The binder covered a stretch of exposed strand on its target, the turn leading into it, and a small nonpolar patch alongside, bordered by charged side chains. That target was a thiol:disulfide interchange protein DsbD N-terminal domain-containing protein from Myxococcia, and the binder was a 63-residue miniprotein.

Target sequence: MKPTLFTIGALIAWSWACQPATAGMTVLKSDDNFKAQAGAEPNDKNPLEGKLVIRLEGSGGWKVSPEAPLVIDLSPPEGLSLAKTKLKNTDKDDPKSGAPSLAVSYTAKAKGRYPVKLKFDVVLCTEKMCQKKRFESEFPLDAG

Starting binder: MPNFDNYVYDKELLKELIEFLIEMGLWDKVKAKMKELEKEDEFAGWDFLMFLYEIFKEYKKSQ

Modelled complex:
Amino acid sequence: MKPTLFTIGALIAWSWACQPATAGMTVLKSDDNFKAQAGAEPNDKNPLEGKLVIRLEGSGGWKVSPEAPLVIDLSPPEGLSLAKTKLKNTDKDDPKSGAPSLAVSYTAKAKGRYPVKLKFDVVLCTEKMCQKKRFESEFPLDAG
Amino acid sequence: MPNFDNYVYDKELLKELIEFLIEMGLWDKVKAKMKELEKEDEFAGWDFLMFLYEIFKEYKKSQ
Repeated sequence: MKPTLFTIGALIAWSWACQPATAGMTVLKSDDNFKAQAGAEPNDKNPLEGKLVIRLEGSGGWKVSPEAPLVIDLSPPEGLSLAKTKLKNTDKDDPKSGAPSLAVSYTAKAKGRYPVKLKFDVVLCTEKMCQKKRFESEFPLDAG
Repeated sequence: MPNFDNYVYDKELLKELIEFLIEMGLWDKVKAKMKELEKEDEFAGWDFLMFLYEIFKEYKKSQ
């Protein structure tokens, strides 16, 4: 495997060494115990509209706490509207999940790239320990 | 208030703190203060609880 890795093994090693994004998703943060990703799901009938989807997951025995607070603050640029700019535990697809997904509807005034700023506050836990994480990131949203 | 960004805590020790506050008749007051703080910042109440946890942890070390 390793002597031939630059052809086939390099693709496998790159995928393994870099935590791959879910298809259509951009990695916003990746560290030893946590990954945050974002992506756009355009409306089939109007590509200026869609859902901004955020996926959070832990690794190495860490999970997003279903019991602790969670806040994602979103700051859209001019020309992009979001249905709400603060996401909380009540916005999770599955309130019990250790790897939740959250979504918010967007509307763009015109075709373009819209950098959405995000600020995260999330708590991750193992069986014994919890850790609060706070970080900022940016998602380049392509609409239209 | 101390900055608790990336703060790590032990789940059992937090449970011990809450049980202690209940025994002292203080837990309802602590919860009320947390709720008041959360009006300004969703995590302000959590950070207050982590501040109490840090004090309790230092107390336990001195035992």

All structures here, and all verdicts on whether an edit helped binding, hurt it or left it alone, were computed rather than measured.

In the starting model, the binder's Asn6, Tyr7 and Tyr9 paired backbone to backbone with the target strand at Cys130 and Lys132, while its Lys11 met the turn around target Lys128. Further along the binder, Phe43 and Trp46 in the third helix covered the patch around target Pro69 and Val123. On either side, binder Glu42 and Asp47 formed salt bridges with target Lys88 and Lys132, respectively.

Each trial edited the best design so far, called the working design, and was compared with it.

## Trial 1: W46M

With the binder carrying W46M, its affinity was predicted to hold about steady. Tryptophan had rested on target Ala68, Pro69 and Val123. The flexible methionine kept Val123 and reached Lys132 instead of the others, while binder Asp41 gained a salt bridge to target Arg134. It looked like an even trade, and Trp46 stayed.

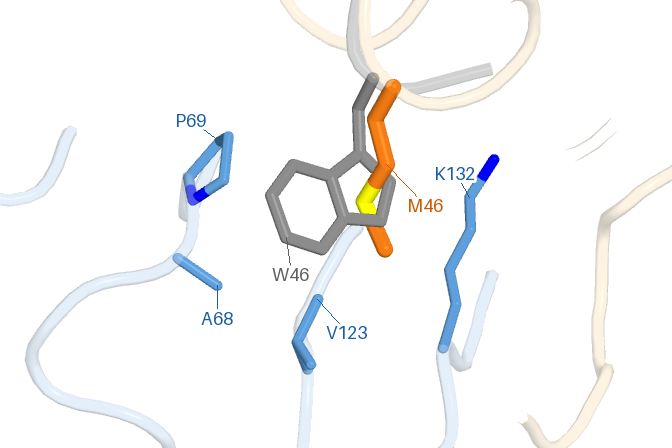
W46M, with the old side chain in gray, the new one in orange, and target Ala68, Pro69, Val123 and Lys132 in blue. Only one of the repeated predictions is pictured each time, with dashes for its possible hydrogen bonds; the text goes by what most predictions agree on, which may be fewer bonds.

## Trial 2: F43M

F43M would probably improve binding, according to the prediction. Methionine retained the ring's contacts with target Pro69, Val71, Asp121 and Lys132 but gave up Leu70 and Val123. Elsewhere, binder Phe4 and Asn6 gained hydrogen bonds to target Lys132 and Gln131, and binder Tyr7 settled against Lys132. A pliable side chain may have let the binder's strand seat better. F43M entered the working design.

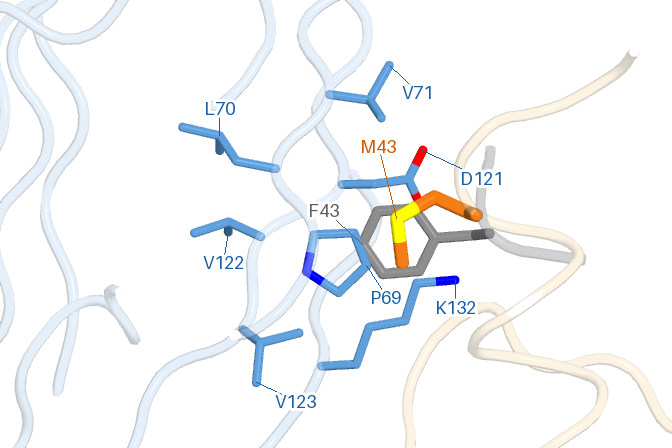
F43M among target Pro69, Leu70, Val71, Asp121, Val123 and Lys132.

## Trial 3: E42L

E42L gave a binder computed to be looser than the working design. In this loop just before the third helix, leucine touched target Val71 and Lys88 but could not keep glutamate's salt bridge to the lysine. Binder Phe4, Asp5 and Asn6 also lost hydrogen bonds, although Asn6 found another. The added packing apparently did not cover the cost, and the edit was dropped.

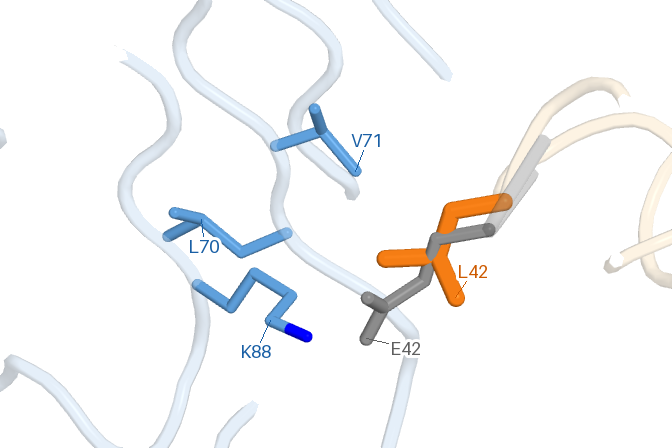
E42L beside target Leu70, Val71 and Lys88.

## Trial 4: M43A/D47E

M43A/D47E was predicted to be strongly unfavorable for binding. Alanine lost target Pro69 and Val71 and only grazed Asp121 and Lys132. The longer Glu47 formed salt bridges with target Lys132 and Arg134, but brought its negative charge near Asp121. Lost packing and repulsion could both have contributed, and neither edit was kept.

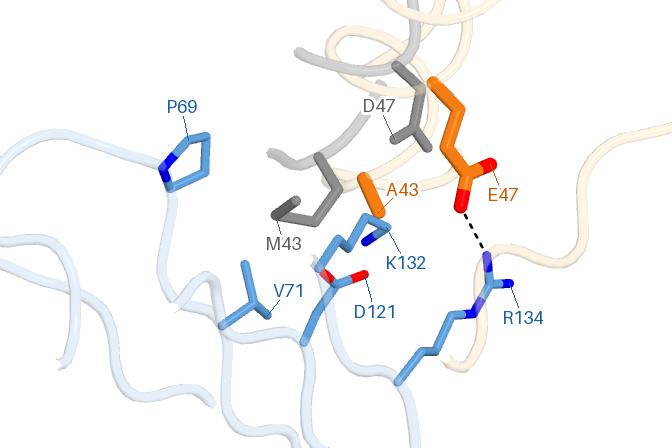
M43A/D47E with target Pro69, Val71, Asp121, Lys132 and Arg134.

## Trial 5: Y7L/K11R

Modelled with the target, the Y7L/K11R variant seemed a much weaker binder. Leu7 preserved the strand's backbone bond to target Lys132, but no longer lay against that residue as tyrosine had. Arg11 reproduced most of lysine's contacts at the turn, missing target Glu127. This trial alone could not divide the blame, and both edits were set aside.

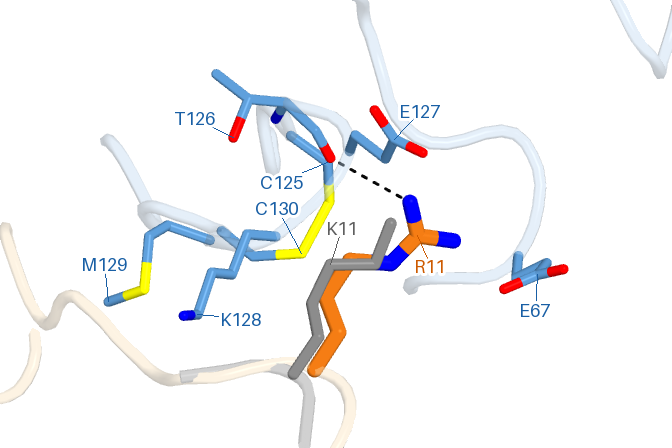
K11R near the target segment from Cys125 to Cys130.

## Trial 6: W46F

Once W46F was made, the predicted interaction was about as strong as before. The smaller ring stayed on target Pro69 and let go of Ala68, suggesting that tryptophan's extra reach added little. The working design was unchanged.

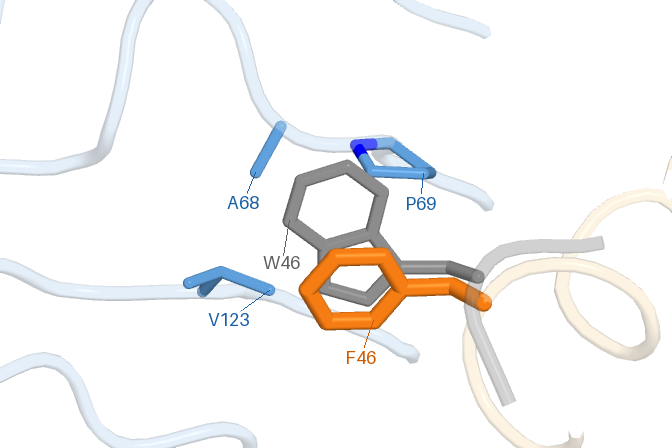
W46F with target Ala68, Pro69 and Val123.

## Trial 7: Y9M/W46V

With Y9M/W46V in the binder, affinity was expected to fall. Met9 kept the backbone bond to target Cys130 but lost tyrosine's packing there, and Val46 reached target Pro69 without Ala68. Hydrogen bonds near the binder's N-terminus also rearranged. Since losing Ala68 had just been tolerated, position 9 was the likelier cause, though neither edit was tested alone. Both were discarded.

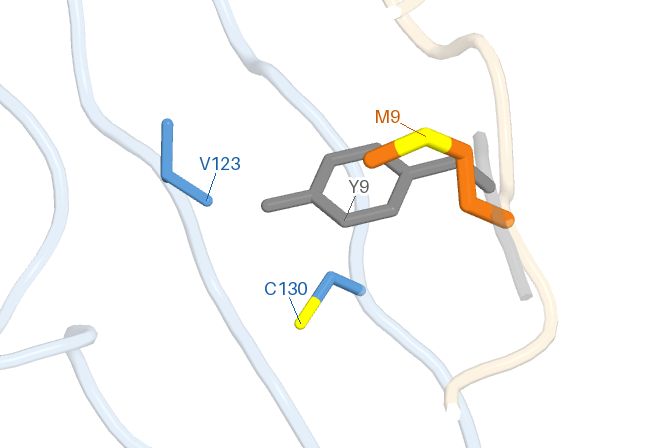
Y9M beside target Val123 and Cys130.

## Trial 8: V8T/W46F

V8T/W46F would probably leave binding much as it was, the calculation indicated. Val8, in the binder's strand, had leaned on target Gln131, whereas the more polar threonine only brushed that area. Phe46 again held target Pro69, and binder Tyr9 picked up Val123. Close packing at position 8 seemed dispensable, but with no gain the edits were not adopted.

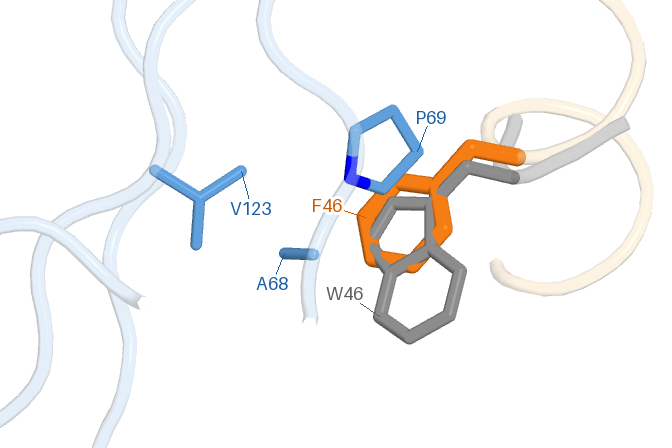
The W46F edit of this pair, near target Ala68, Pro69 and Val123.

## Trial 9: E42Y

E42Y was predicted to loosen the binder's hold. Like leucine, tyrosine lay against target Val71 and Lys88 at the price of the salt bridge. A bulky, uncharged side chain appeared to be a poor exchange in this loop, so Glu42 remained.

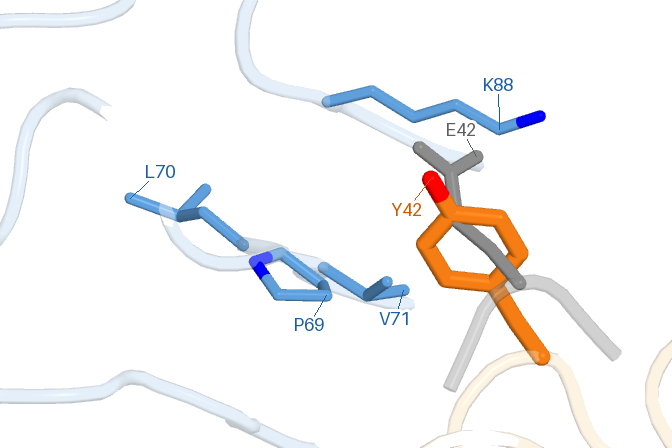
E42Y with target Pro69, Leu70, Val71 and Lys88.

## Trial 10: Y9F

Y9F was computed to be unfavorable for binding. Phenylalanine, which lacks only tyrosine's hydroxyl, kept both the backbone bond and the packing with target Cys130. The hydroxyl seemed to matter, but the contacts did not show why. Tyr9 stayed.

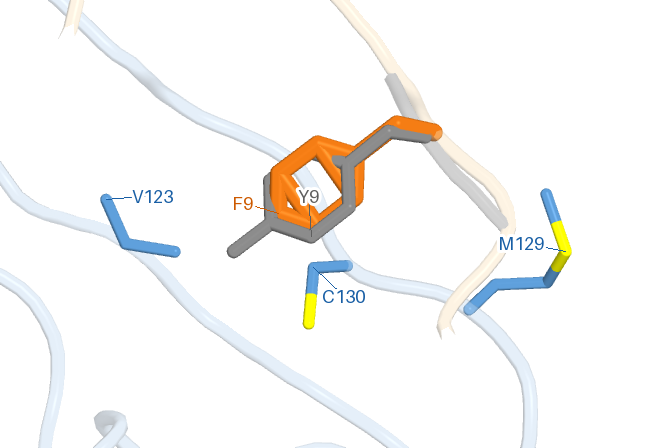
Y9F near target Val123, Met129 and Cys130.

## Trial 11: K11Y

The modelled K11Y variant appeared to bind far more weakly. From the first helix, lysine had stretched along target Glu127 through Cys130 and hydrogen-bonded to the backbone of Thr126. Tyrosine bonded to target Glu67 instead and lost the packing on Glu127 and Met129. A stiff ring probably fitted this turn less well than a slender chain with a positive tip. The edit was rejected.

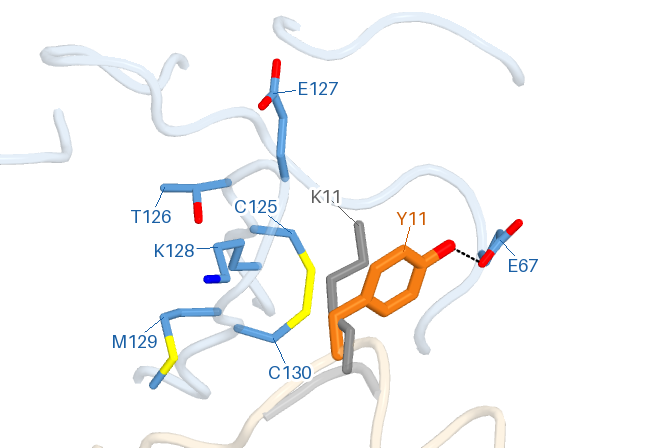
K11Y with target Glu67 and the segment from Cys125 to Cys130.

## Trial 12: E42P/F51M

Once E42P/F51M was made, the predicted interaction strengthened. Proline gave up the salt bridge and nestled against target Val71, Lys86 and Lys88. Its compact ring restricts the backbone and may have steadied the loop leading into the third helix. Position 51, within that helix, had no lasting target contact before or after, but could have affected the binder's own packing. The credit could not be split, and both edits joined F43M in the working design.

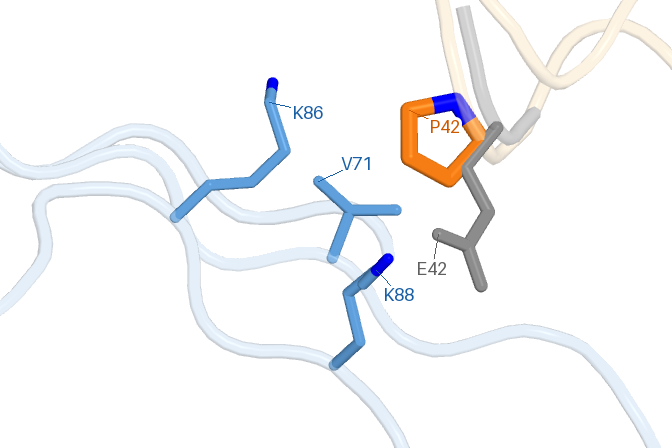
E42P beside target Val71, Lys86 and Lys88.

## Trial 13: Y9L

With the binder carrying Y9L, predicted affinity fell sharply. Leucine still touched target Cys130 and bonded to its backbone, but hydrogen bonds shifted at binder residues 4 to 6, including the loss of Asp5's backbone link to target Arg134. Tyrosine may have helped position the whole strand, and it was retained.

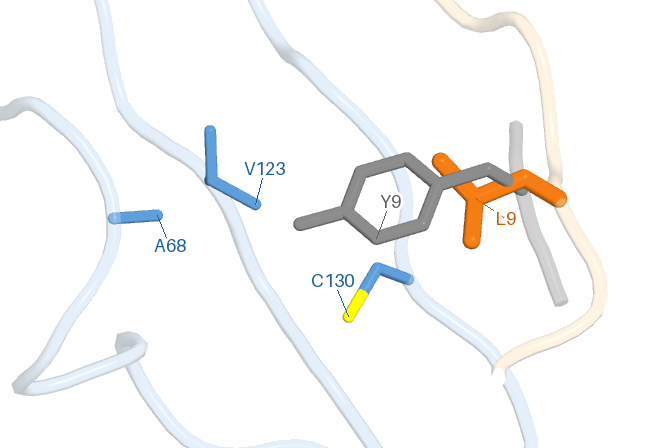
Y9L with target Ala68, Val123 and Cys130.

## Trial 14: Y9F

Y9F, now made on the updated working design, was expected to compromise binding severely. The contacts with target Cys130 survived again, and the only loss was binder Lys11's packing on target Glu127. That hardly explained so large a drop, but the result again pointed to the hydroxyl. The working design stood.

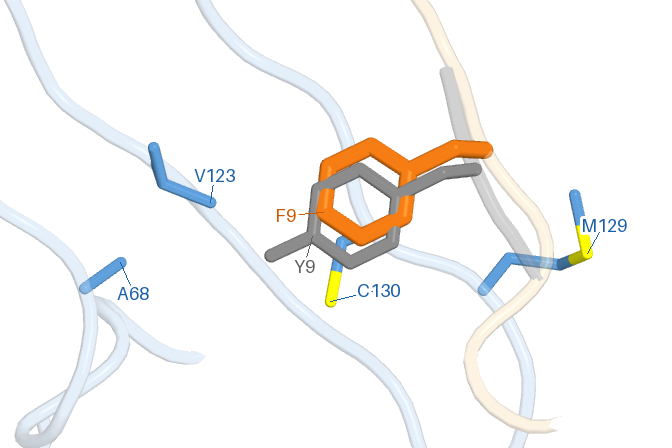
Y9F among target Ala68, Val123, Met129 and Cys130.

## Trial 15: F4I/K11R

F4I/K11R left computed binding roughly on par with the working design. Ile4, in the N-terminal loop, maintained the backbone hydrogen bond to target Lys132. Arg11 kept the bonds to target Thr126 and Lys128 while losing contact with Glu127. Arginine thus looked tolerable, which cast suspicion on Y7L in trial 5, although the backgrounds differed. Neither edit was carried forward.

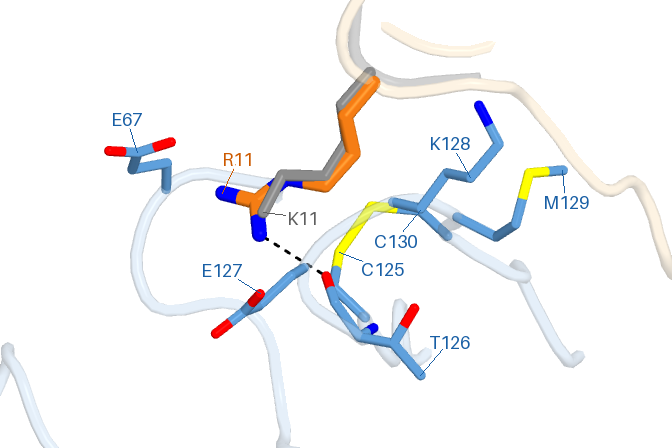
The K11R edit of this pair, alongside target Thr126, Glu127, Lys128, Met129 and Cys130.

## Trial 16: D47P

D47P was predicted to be highly unfavorable for binding. Aspartate had formed a salt bridge with target Lys132, and the variant could not be placed reliably on the target, so its contacts were unknown. Proline removed the charge and probably disrupted the third helix, since it cannot donate a backbone hydrogen bond. Asp47 stayed.

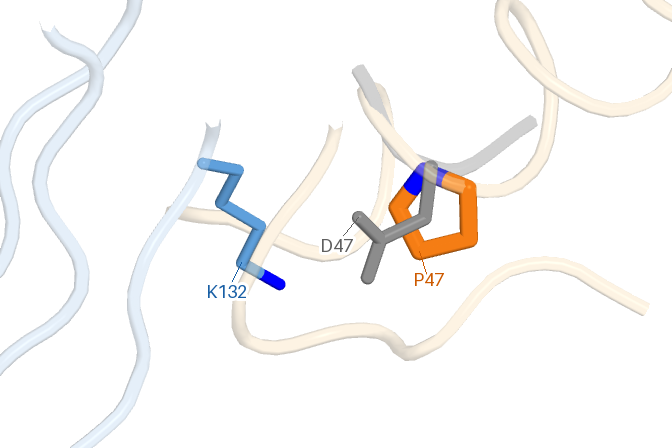
The D47P variant laid onto the earlier design's pose, with target Lys132.

## Trial 17: K11G

In the modelling, the K11G variant seemed a far weaker binder. No dependable arrangement of the complex emerged. Glycine had no side chain to replace lysine's contacts along target Thr126 to Cys130, and its flexibility may also have unsettled the first helix. The edit was dropped.

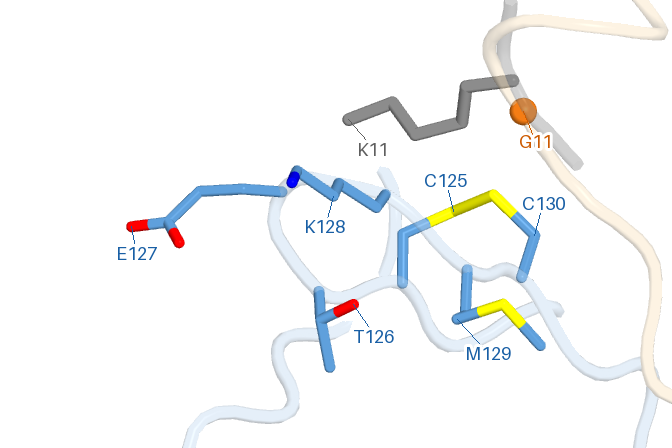
K11G with the target segment from Cys125 to Cys130.

## Trial 18: D5P/M43A

Once D5P/M43A was made, the predicted interaction was badly undermined. Pro5 kept the loop's backbone bond to target Arg134 but lost aspartate's salt bridge and packing there. Ala43 touched only target Asp121, and a new salt bridge from binder Asp10 to target Lys128 did not compensate. Both variants containing M43A had fared poorly, hinting that alanine was too small, though it was never tried alone. The pair was discarded.

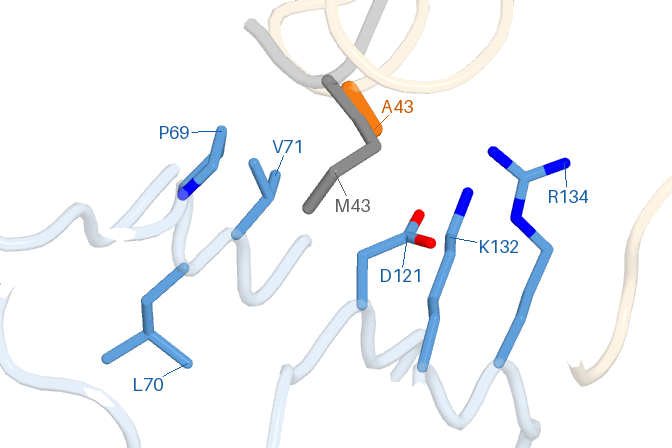
M43A among target Pro69, Val71, Asp121, Lys132 and Arg134.

## Trial 19: F4L

With F4L in the binder, affinity was predicted to rise. Leucine made the same backbone hydrogen bond to target Lys132 as phenylalanine, so the local contacts offered no explanation. Further away, target Arg134 exchanged its salt bridge with binder Asp5 for one with Asp47, and binder Met43 left target Val71. A subtle resettling of the interface may have been responsible. F4L was kept.

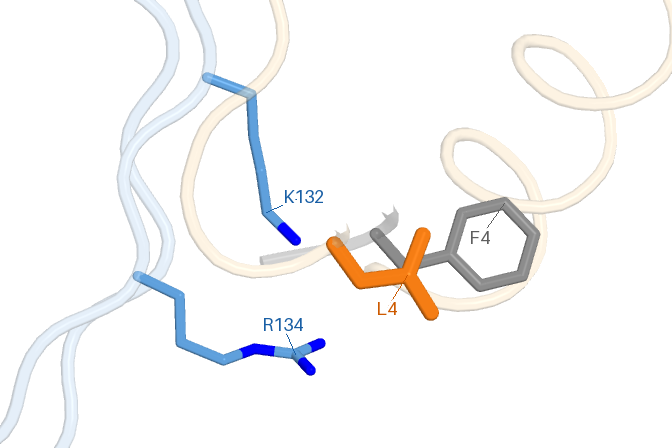
F4L near target Lys132 and Arg134.

## What the target wants

The best design overall was F4L/E42P/F43M/F51M, predicted to bind far better than the start and modelled with a confident interface.

Final binder: MPNLDNYVYDKELLKELIEFLIEMGLWDKVKAKMKELEKEDPMAGWDFLMMLYEIFKEYKKSQ

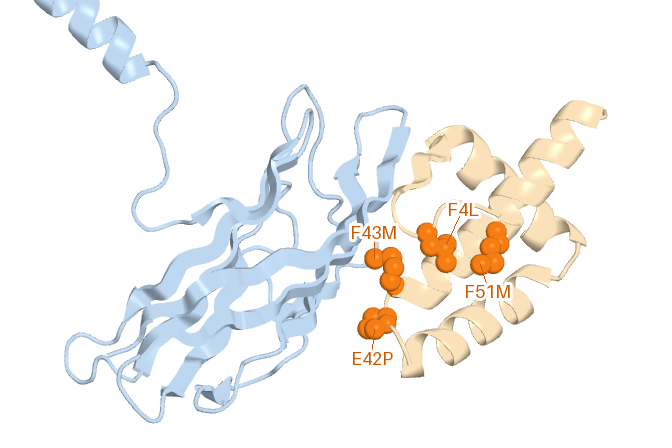
The whole final complex, with the target in pale blue, the binder in pale orange and the side chains that differ from the start as orange spheres.

The predictions favored a binder whose backbone paired with the target from Cys130 to Arg134, supported by particular side chains. Binder position 9 preferred tyrosine, even over phenylalanine, and tyrosine looked the safer choice at 7. Position 11 called for a long, positive side chain lying along the turn and bonding to target Thr126: lysine, or possibly arginine. At position 4, leucine did better than phenylalanine.

Over the nonpolar patch, they favored flexible methionine at binder position 43, with Asp47 nearby to pair with target Lys132 and Arg134. Proline in the loop at 42 was favored together with methionine at 51. Position 46 was more forgiving, accepting tryptophan, phenylalanine or methionine, and position 8 appeared to tolerate threonine.

They argued against leucine or tyrosine at binder position 42, tyrosine or glycine at 11, proline within the helix at 47, any of the tested replacements for Tyr9, and probably a side chain as small as alanine at 43.